# Designing a minibinder against a minor tail protein

A tyrosine stands amid the helical surface of this minor tail protein, with small side chains to one side and charged ones nearby. A 66-residue minibinder lies across it with two helices and their connecting loop. All structures and outcomes here come from computer predictions of the interface, not from measurements.

Target sequence: MAEPTNPVEIESRIRDVVSYIAKGSAVVRNARDEYLAAKRKYQLALATKRQECSGSRSDREDMALIANAELWEQMDTSEVTMKYAQDKKDDLEKELSGLQTSARLIMQEYNVSGR

Starting binder: MESSRRLIAFLLEFLDWVLSTDRNFKSPSDRRRIERFVRYALAKSTESESVRRYALRFLRRLRRRE

Predicted starting complex, target first:
Amino acid sequence: MAEPTNPVEIESRIRDVVSYIAKGSAVVRNARDEYLAAKRKYQLALATKRQECSGSRSDREDMALIANAELWEQMDTSEVTMKYAQDKKDDLEKELSGLQTSARLIMQEYNVSGR
Amino acid sequence: MESSRRLIAFLLEFLDWVLSTDRNFKSPSDRRRIERFVRYALAKSTESESVRRYALRFLRRLRRRE
């Protein structure tokens, strides 16, 4: 389904894309919430570990980073996922705009031809 | 515990949306980002066999390149 060429096909594609965008709003919101939760958890764990360590400031920071590598991975993965979801939703919105433009042009052509 | 279940629910929601809207990922970078997320969630999905099966099917699709 590369490019619809008649009003019925364009209308059907518009309905599909609108539905995908609406669902995407919840997906993006939930991805952001997961990222923010992962970030808060990581920041707290890092601060807690720094308070438990002894040594120079640099040594304590290094030890805290090492101890919390898994939480860092969770946060980083959640951020990448959130950004991907937003990019995909933005692409769908661009597709919708293009479909709406095509619908106007095709309907104008139909009216001029007397169909 | 509740965090893991929320992550799994989000994974299912996310995978369903992605599969519904993009059967051929645009770039290798996008595939790697999604695969990384799915693999992480698989490691955490010990409580749901259906989530595990769905995610494994997704990974096979992500790695199948022509």

That tyrosine is the target's Y84. Mutations always belong to the binder, and each variant is made from and compared with the working design, the best one so far.

## E13V, T21L and D22W

Problem: Binder E13 touches target V27 and hydrogen-bonds to N30. Binder T21 meets target Y20 and hydrogen-bonds to K88, with which binder D22 forms a salt bridge. Could E13V, T21L and D22W together weaken the interaction?

Solution: Yes, the predicted weakening is large, and no reliable complex emerges. Losing polar partners for target K88 may matter, but no single mutation can be blamed.

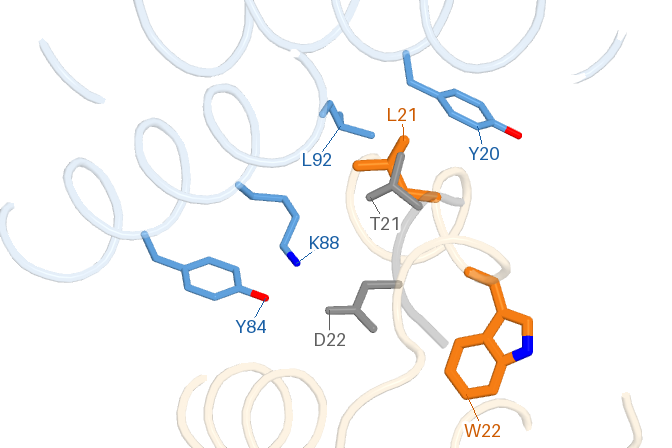
T21L and D22W near target Y20, Y84, K88 and L92, with old side chains gray, new ones orange and target residues blue. The close-ups each come from a single predicted structure, whose polar contacts are dashed; the text follows the consensus of the predictions, so the two can differ.

## T21V

Problem: Binder T21, ending the first helix, contacts target Y20 and K88. Predict the direction in which T21V alone shifts affinity.

Solution: Sharply upward, in the model, and this becomes the working design. Valine swaps a hydroxyl for a methyl and nestles against target Y20 and L92, which probably suits these greasy neighbors. Binder D30 and R33 also gain salt bridges to target K88 and D87, while binder K26 loses its bridge to D91.

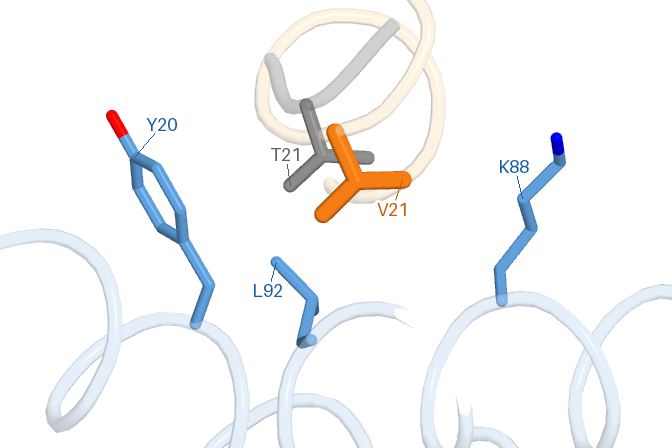
T21V with target Y20, K88 and L92.

## D22I, D30F and R36H

Problem: Binder D22 and D30 both contact target Y84 and pair with K88. Binder R36 bridges target E73 and D76 and hydrogen-bonds to T77. Is combining D22I, D30F and R36H a gain-of-affinity change?

Solution: No, predicted affinity falls steeply, and the model cannot place the binder with confidence. Stripping so much complementary charge at once is a plausible cause.

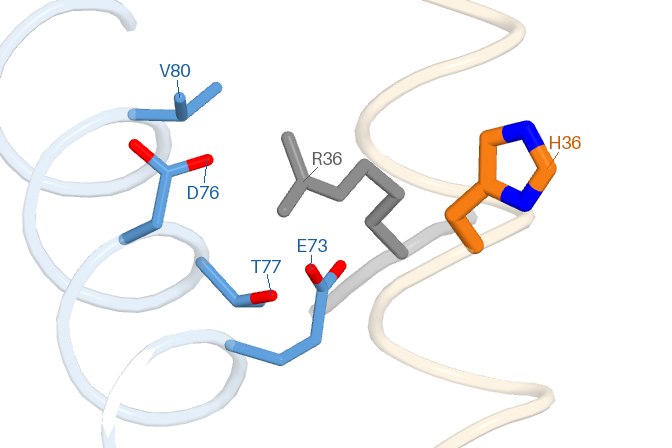
R36H laid onto the earlier design's pose, near target E73, D76, T77 and V80.

## E13H, D22Y and R33K

Problem: Binder E13 meets target V27 and N30, and binder D22 meets Y84 and K88. Binder R33 lies along target V80 and Y84 and pairs with D87. Suppose E13H, D22Y and R33K were present. Would the binder become poorer?

Solution: Yes, it is expected to be far poorer, with no dependable binding geometry. Lysine keeps its charge while tyrosine forfeits a salt bridge, but the individual effects cannot be separated.

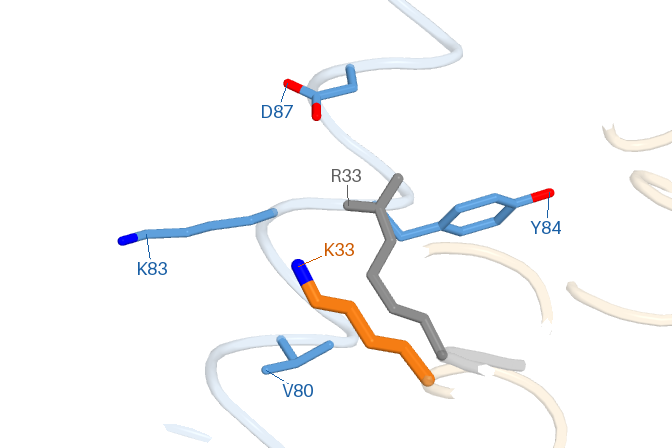
R33K laid onto the earlier design's pose, near target V80, K83, Y84 and D87.

## R33F

Problem: Binder R33, in the second helix, offers its stem to target V80 and Y84 and its charge to D87. State how R33F alters the interaction.

Solution: The predicted interaction is diminished. Phenylalanine covers target V80, T81 and Y84, but the salt bridge goes, as does binder D22's hydrogen bond to Y84. The ring apparently cannot make up for these.

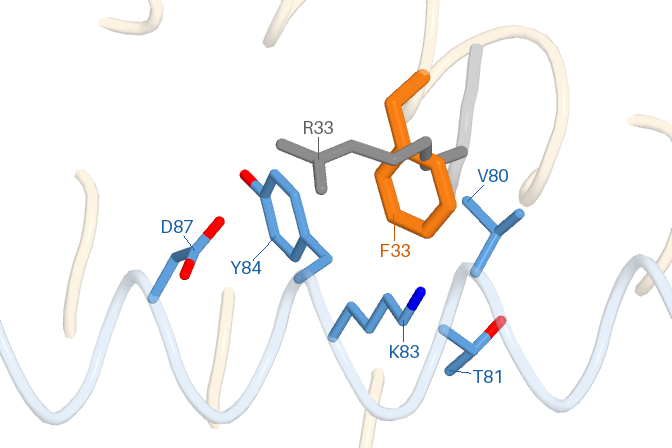
R33F with target V80, T81, K83, Y84 and D87.

## W17L

Problem: Binder W17 sits among target K23, G24, V27, A85, K88 and K89 and hydrogen-bonds to the backbone of Y20. Is the W17L variant worse at binding than the working design?

Solution: Yes, it is predicted to be much worse, and its placement is uncertain. Small target residues G24 and A85 leave room for a broad ring. Leucine probably underfills that space, and its side chain cannot donate the hydrogen bond.

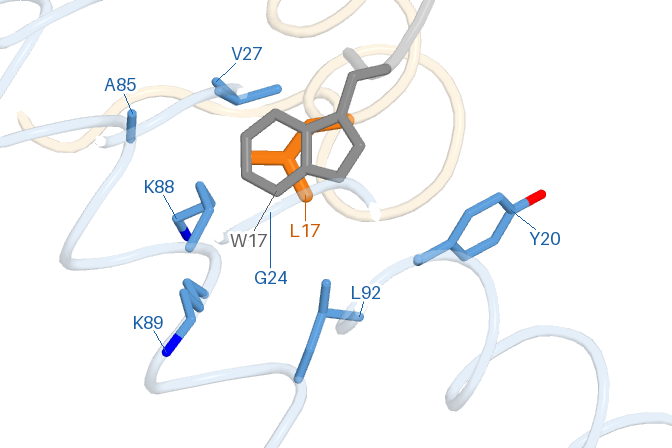
W17L with target Y20, G24, V27, A85, K88, K89 and L92.

## K26I

Problem: Binder K26, in the loop, now only grazes target M1. Could K26I weaken the interaction?

Solution: Yes, the computed loss is large. Isoleucine finds no lasting partner, and binder R33 slips off target Y84. These contacts hardly explain so big a drop; the loop's shape may be involved.

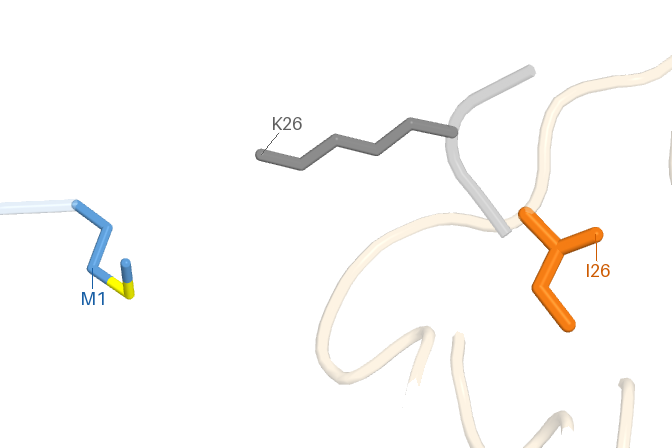
K26I with target M1.

## K44L

Problem: Binder K44, in the second helix, sits near the like charge of target K41. Predict the direction in which K44L shifts affinity.

Solution: Neither direction; predicted affinity is about the same, and K44 stays. Leucine removes the like charge but merely brushes target Q74, suggesting that this edge position contributes little.

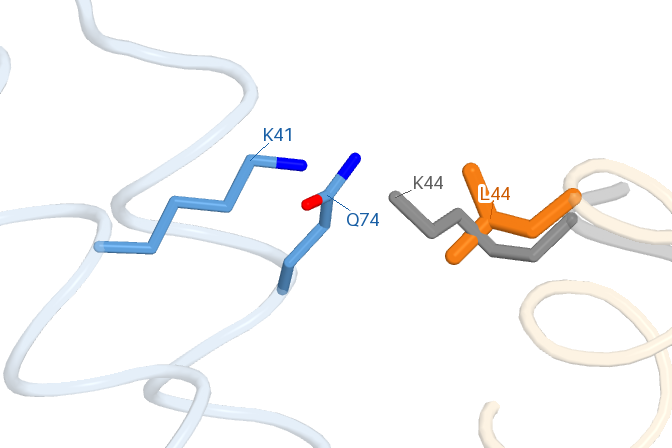
K44L with target K41 and Q74.

## Y40M

Problem: Binder Y40 rests against target Q74 and T77. Is Y40M a gain-of-affinity substitution?

Solution: Yes, predicted affinity improves, and Y40M joins the working design. Methionine keeps the same partners, and binder K44 now reaches target Q74. A slender, flexible chain may fit here more easily than a rigid ring.

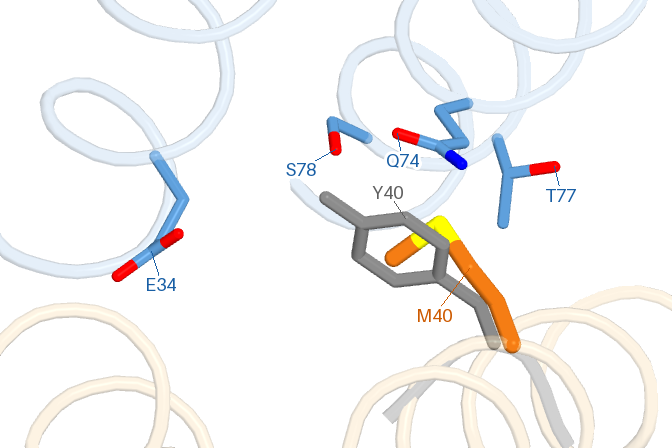
Y40M with target E34, Q74, T77 and S78.

## E13W

Problem: Binder E13 leans on target V27 and hydrogen-bonds to N30. Suppose E13W were present. Would the binder become poorer?

Solution: Yes, far poorer by prediction, with no trustworthy docking. Tryptophan may be too bulky for this spot beside the first helix.

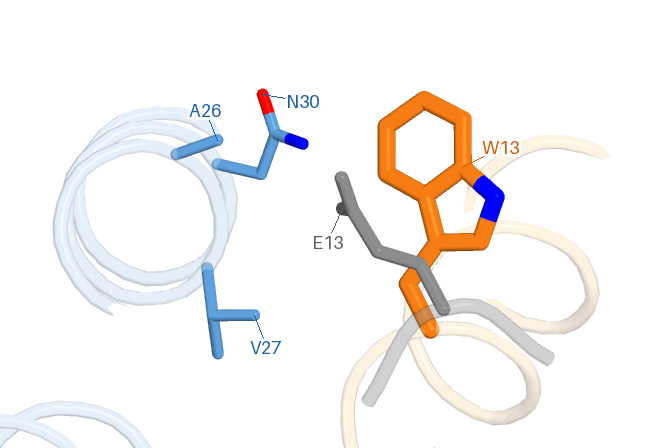
E13W with target A26, V27 and N30.

## N24K, K26R and M40L

Problem: Binder loop residues N24 and K26 skim target M1, while binder M40 contacts target Q74 and T77. State how N24K, K26R and M40L together alter the interaction.

Solution: The modelled interaction is greatly diminished. Binder K24 and R26 lie near target K88, binder D30 loses both Y84 and K88, and binder L40 trades T77 for E73. Repulsion around the loop is a reasonable suspect, though no mutation is tested alone.

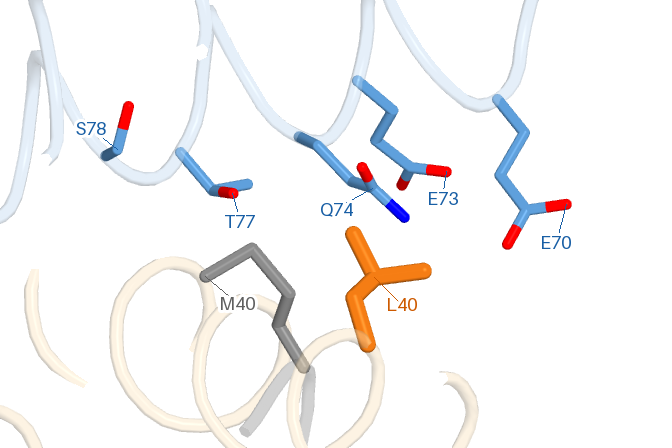
M40L with target E70, E73, Q74, T77 and S78.

## R36A

Problem: Binder R36 forms salt bridges with target E73 and D76 and a hydrogen bond with T77. Is the R36A variant worse at binding than the working design?

Solution: Yes, it is predicted to be worse. Alanine keeps only a faint contact with target T77, so this acidic patch seems to reward a long, positive side chain.

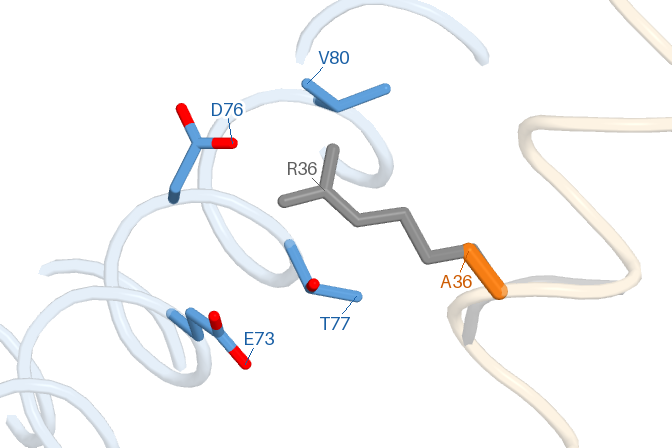
R36A with target E73, D76, T77 and V80.

## S20E, I34L and F37I

Problem: Binder S20 touches target Y20, binder I34 touches target Y84, and binder F37 touches target T81. Could S20E, I34L and F37I together weaken the interaction?

Solution: Unlikely; they are predicted to strengthen it, and all are carried forward. Each position keeps its partner, binder E20 adds a salt bridge to target K23, and binder F14 extends to target V27 and A85. New charge pairing and a closer fit could both help, so the credit stays shared.

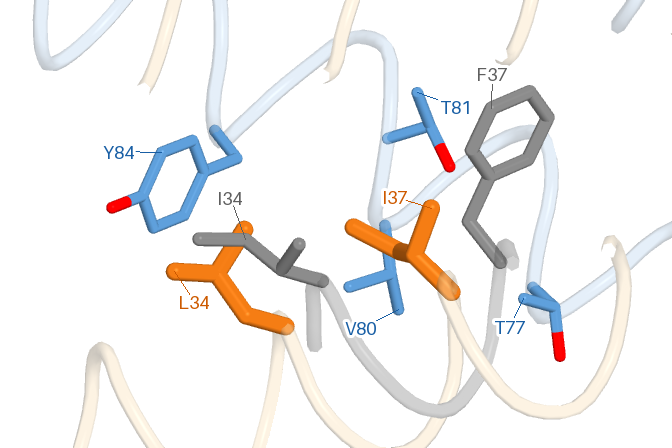
F37I and I34L with target T77, V80, T81 and Y84.

## L11F

Problem: Binder L11, in the first helix, has no persistent contact with the target. Predict the direction in which L11F shifts affinity.

Solution: Downward, according to the model. Phenylalanine makes no lasting contact either, and binder F14 loses target A85. Extra bulk may disturb the binder's own packing.

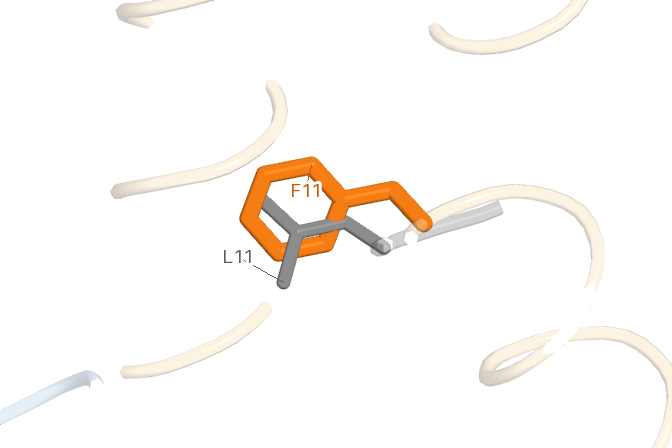
L11F, with no target residue close enough to be drawn.

## F14V

Problem: Binder F14 spans target V27, T81, Y84 and A85. Is F14V a gain-of-affinity substitution?

Solution: No, it greatly reduces predicted affinity. Valine retains target V27 and T81 but loses Y84 and A85, and contacts shift elsewhere. It seems too short to cover this patch.

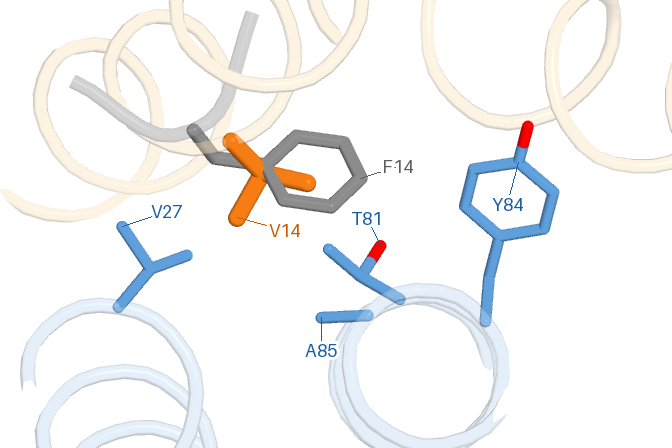
F14V with target V27, T81, Y84 and A85.

## R33W, L34M and M40Q

Problem: Binder R33 engages target V80, Y84 and D87, binder L34 meets Y84, and binder M40 meets Q74 and T77. Suppose R33W, L34M and M40Q were present. Would the binder become poorer?

Solution: Yes, the prediction is far poorer and yields no convincing complex. Losing arginine's charge would fit the R33F result, but the other mutations may contribute.

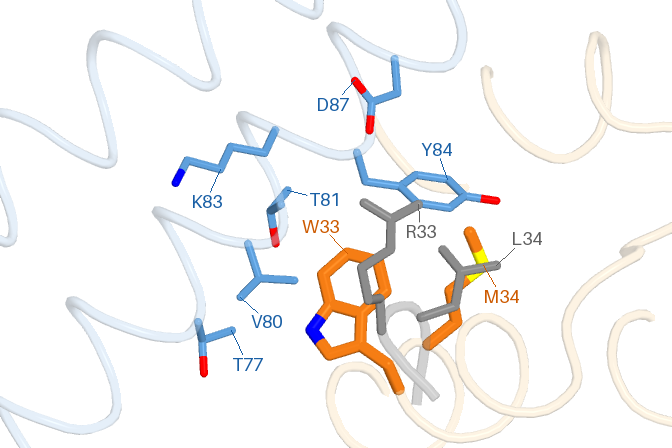
R33W and L34M with target T77, V80, T81, K83, Y84 and D87.

## F14I

Problem: Binder F14 lays its ring across target V27, T81, Y84 and A85. State how F14I alters the interaction.

Solution: The computed interaction is strongly diminished. Isoleucine holds only target T81. As with valine, being hydrophobic appears insufficient without the ring's reach and flat shape.

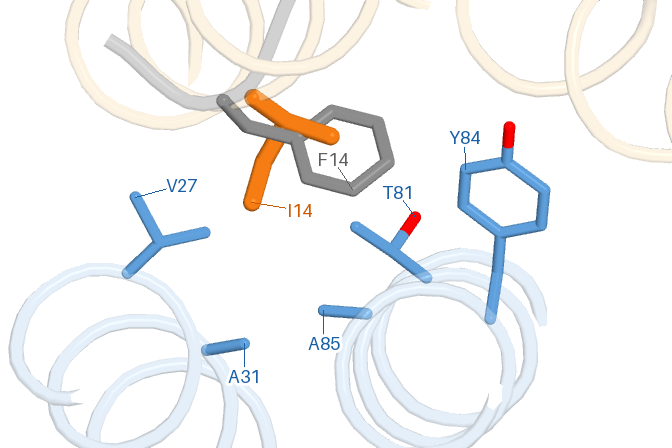
F14I with target V27, A31, T81, Y84 and A85.

## E13G

Problem: Binder E13 still contacts target V27 and hydrogen-bonds to N30. Is the E13G variant worse at binding than the working design?

Solution: No, they are predicted to be comparable, and E13 stays. Glycine gives up those contacts at little apparent cost, suggesting that E13W suffers from bulk more than from a missing hydrogen bond.

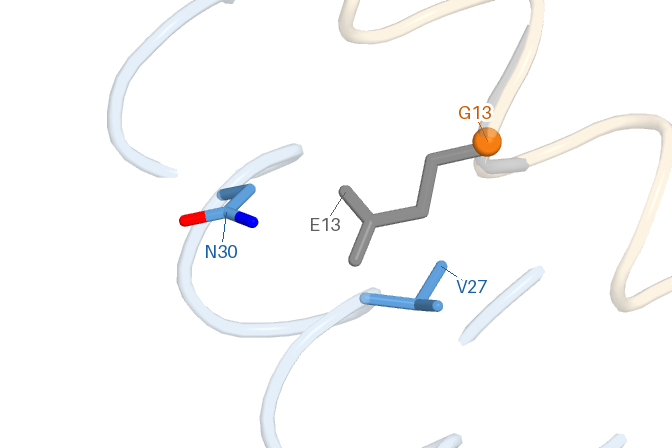
E13G with target V27 and N30.

## What this target wants

The best design carries S20E, T21V, I34L, F37I and Y40M. It is predicted to bind far better than the start, through a confidently modelled interface.

Final binder: MESSRRLIAFLLEFLDWVLEVDRNFKSPSDRRRLERIVRMALAKSTESESVRRYALRFLRRLRRRE

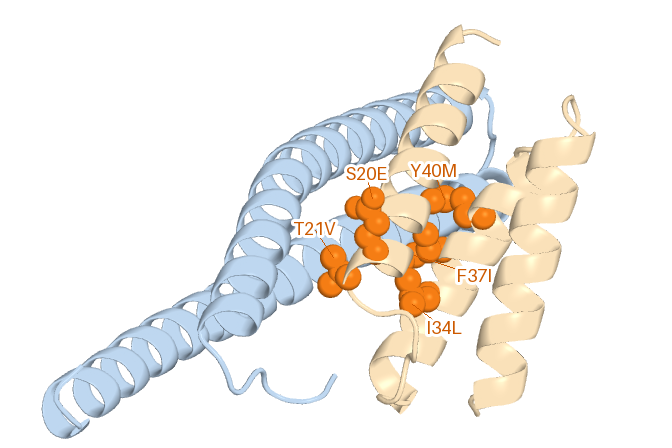
The final complex, with the target pale blue, the binder pale orange and side chains that differ from the start as orange spheres.

The predictions favor an aromatic center on the binder's first helix: W17 between target G24 and A85, and F14 reaching from target V27 to Y84. Beside them, binder position 21 prefers valine to threonine against target Y20 and L92. On the second helix, methionine at binder position 40 suits target Q74 and T77. Binder L34 and I37 are favored as a set with E20.

Around this center, the predictions favor complementary charge: binder R33 for target D87, and binder R36 for target E73 and D76. Binder D22 and D30 pair with target K88, although neither is tested alone.

The models argue against smaller aliphatic residues at binder positions 14 and 17, large rings at 11 and 13, isoleucine at 26 and, more tentatively, added positive charge near target K88. Glycine at binder position 13 and leucine at 44 are tolerated, with no predicted gain.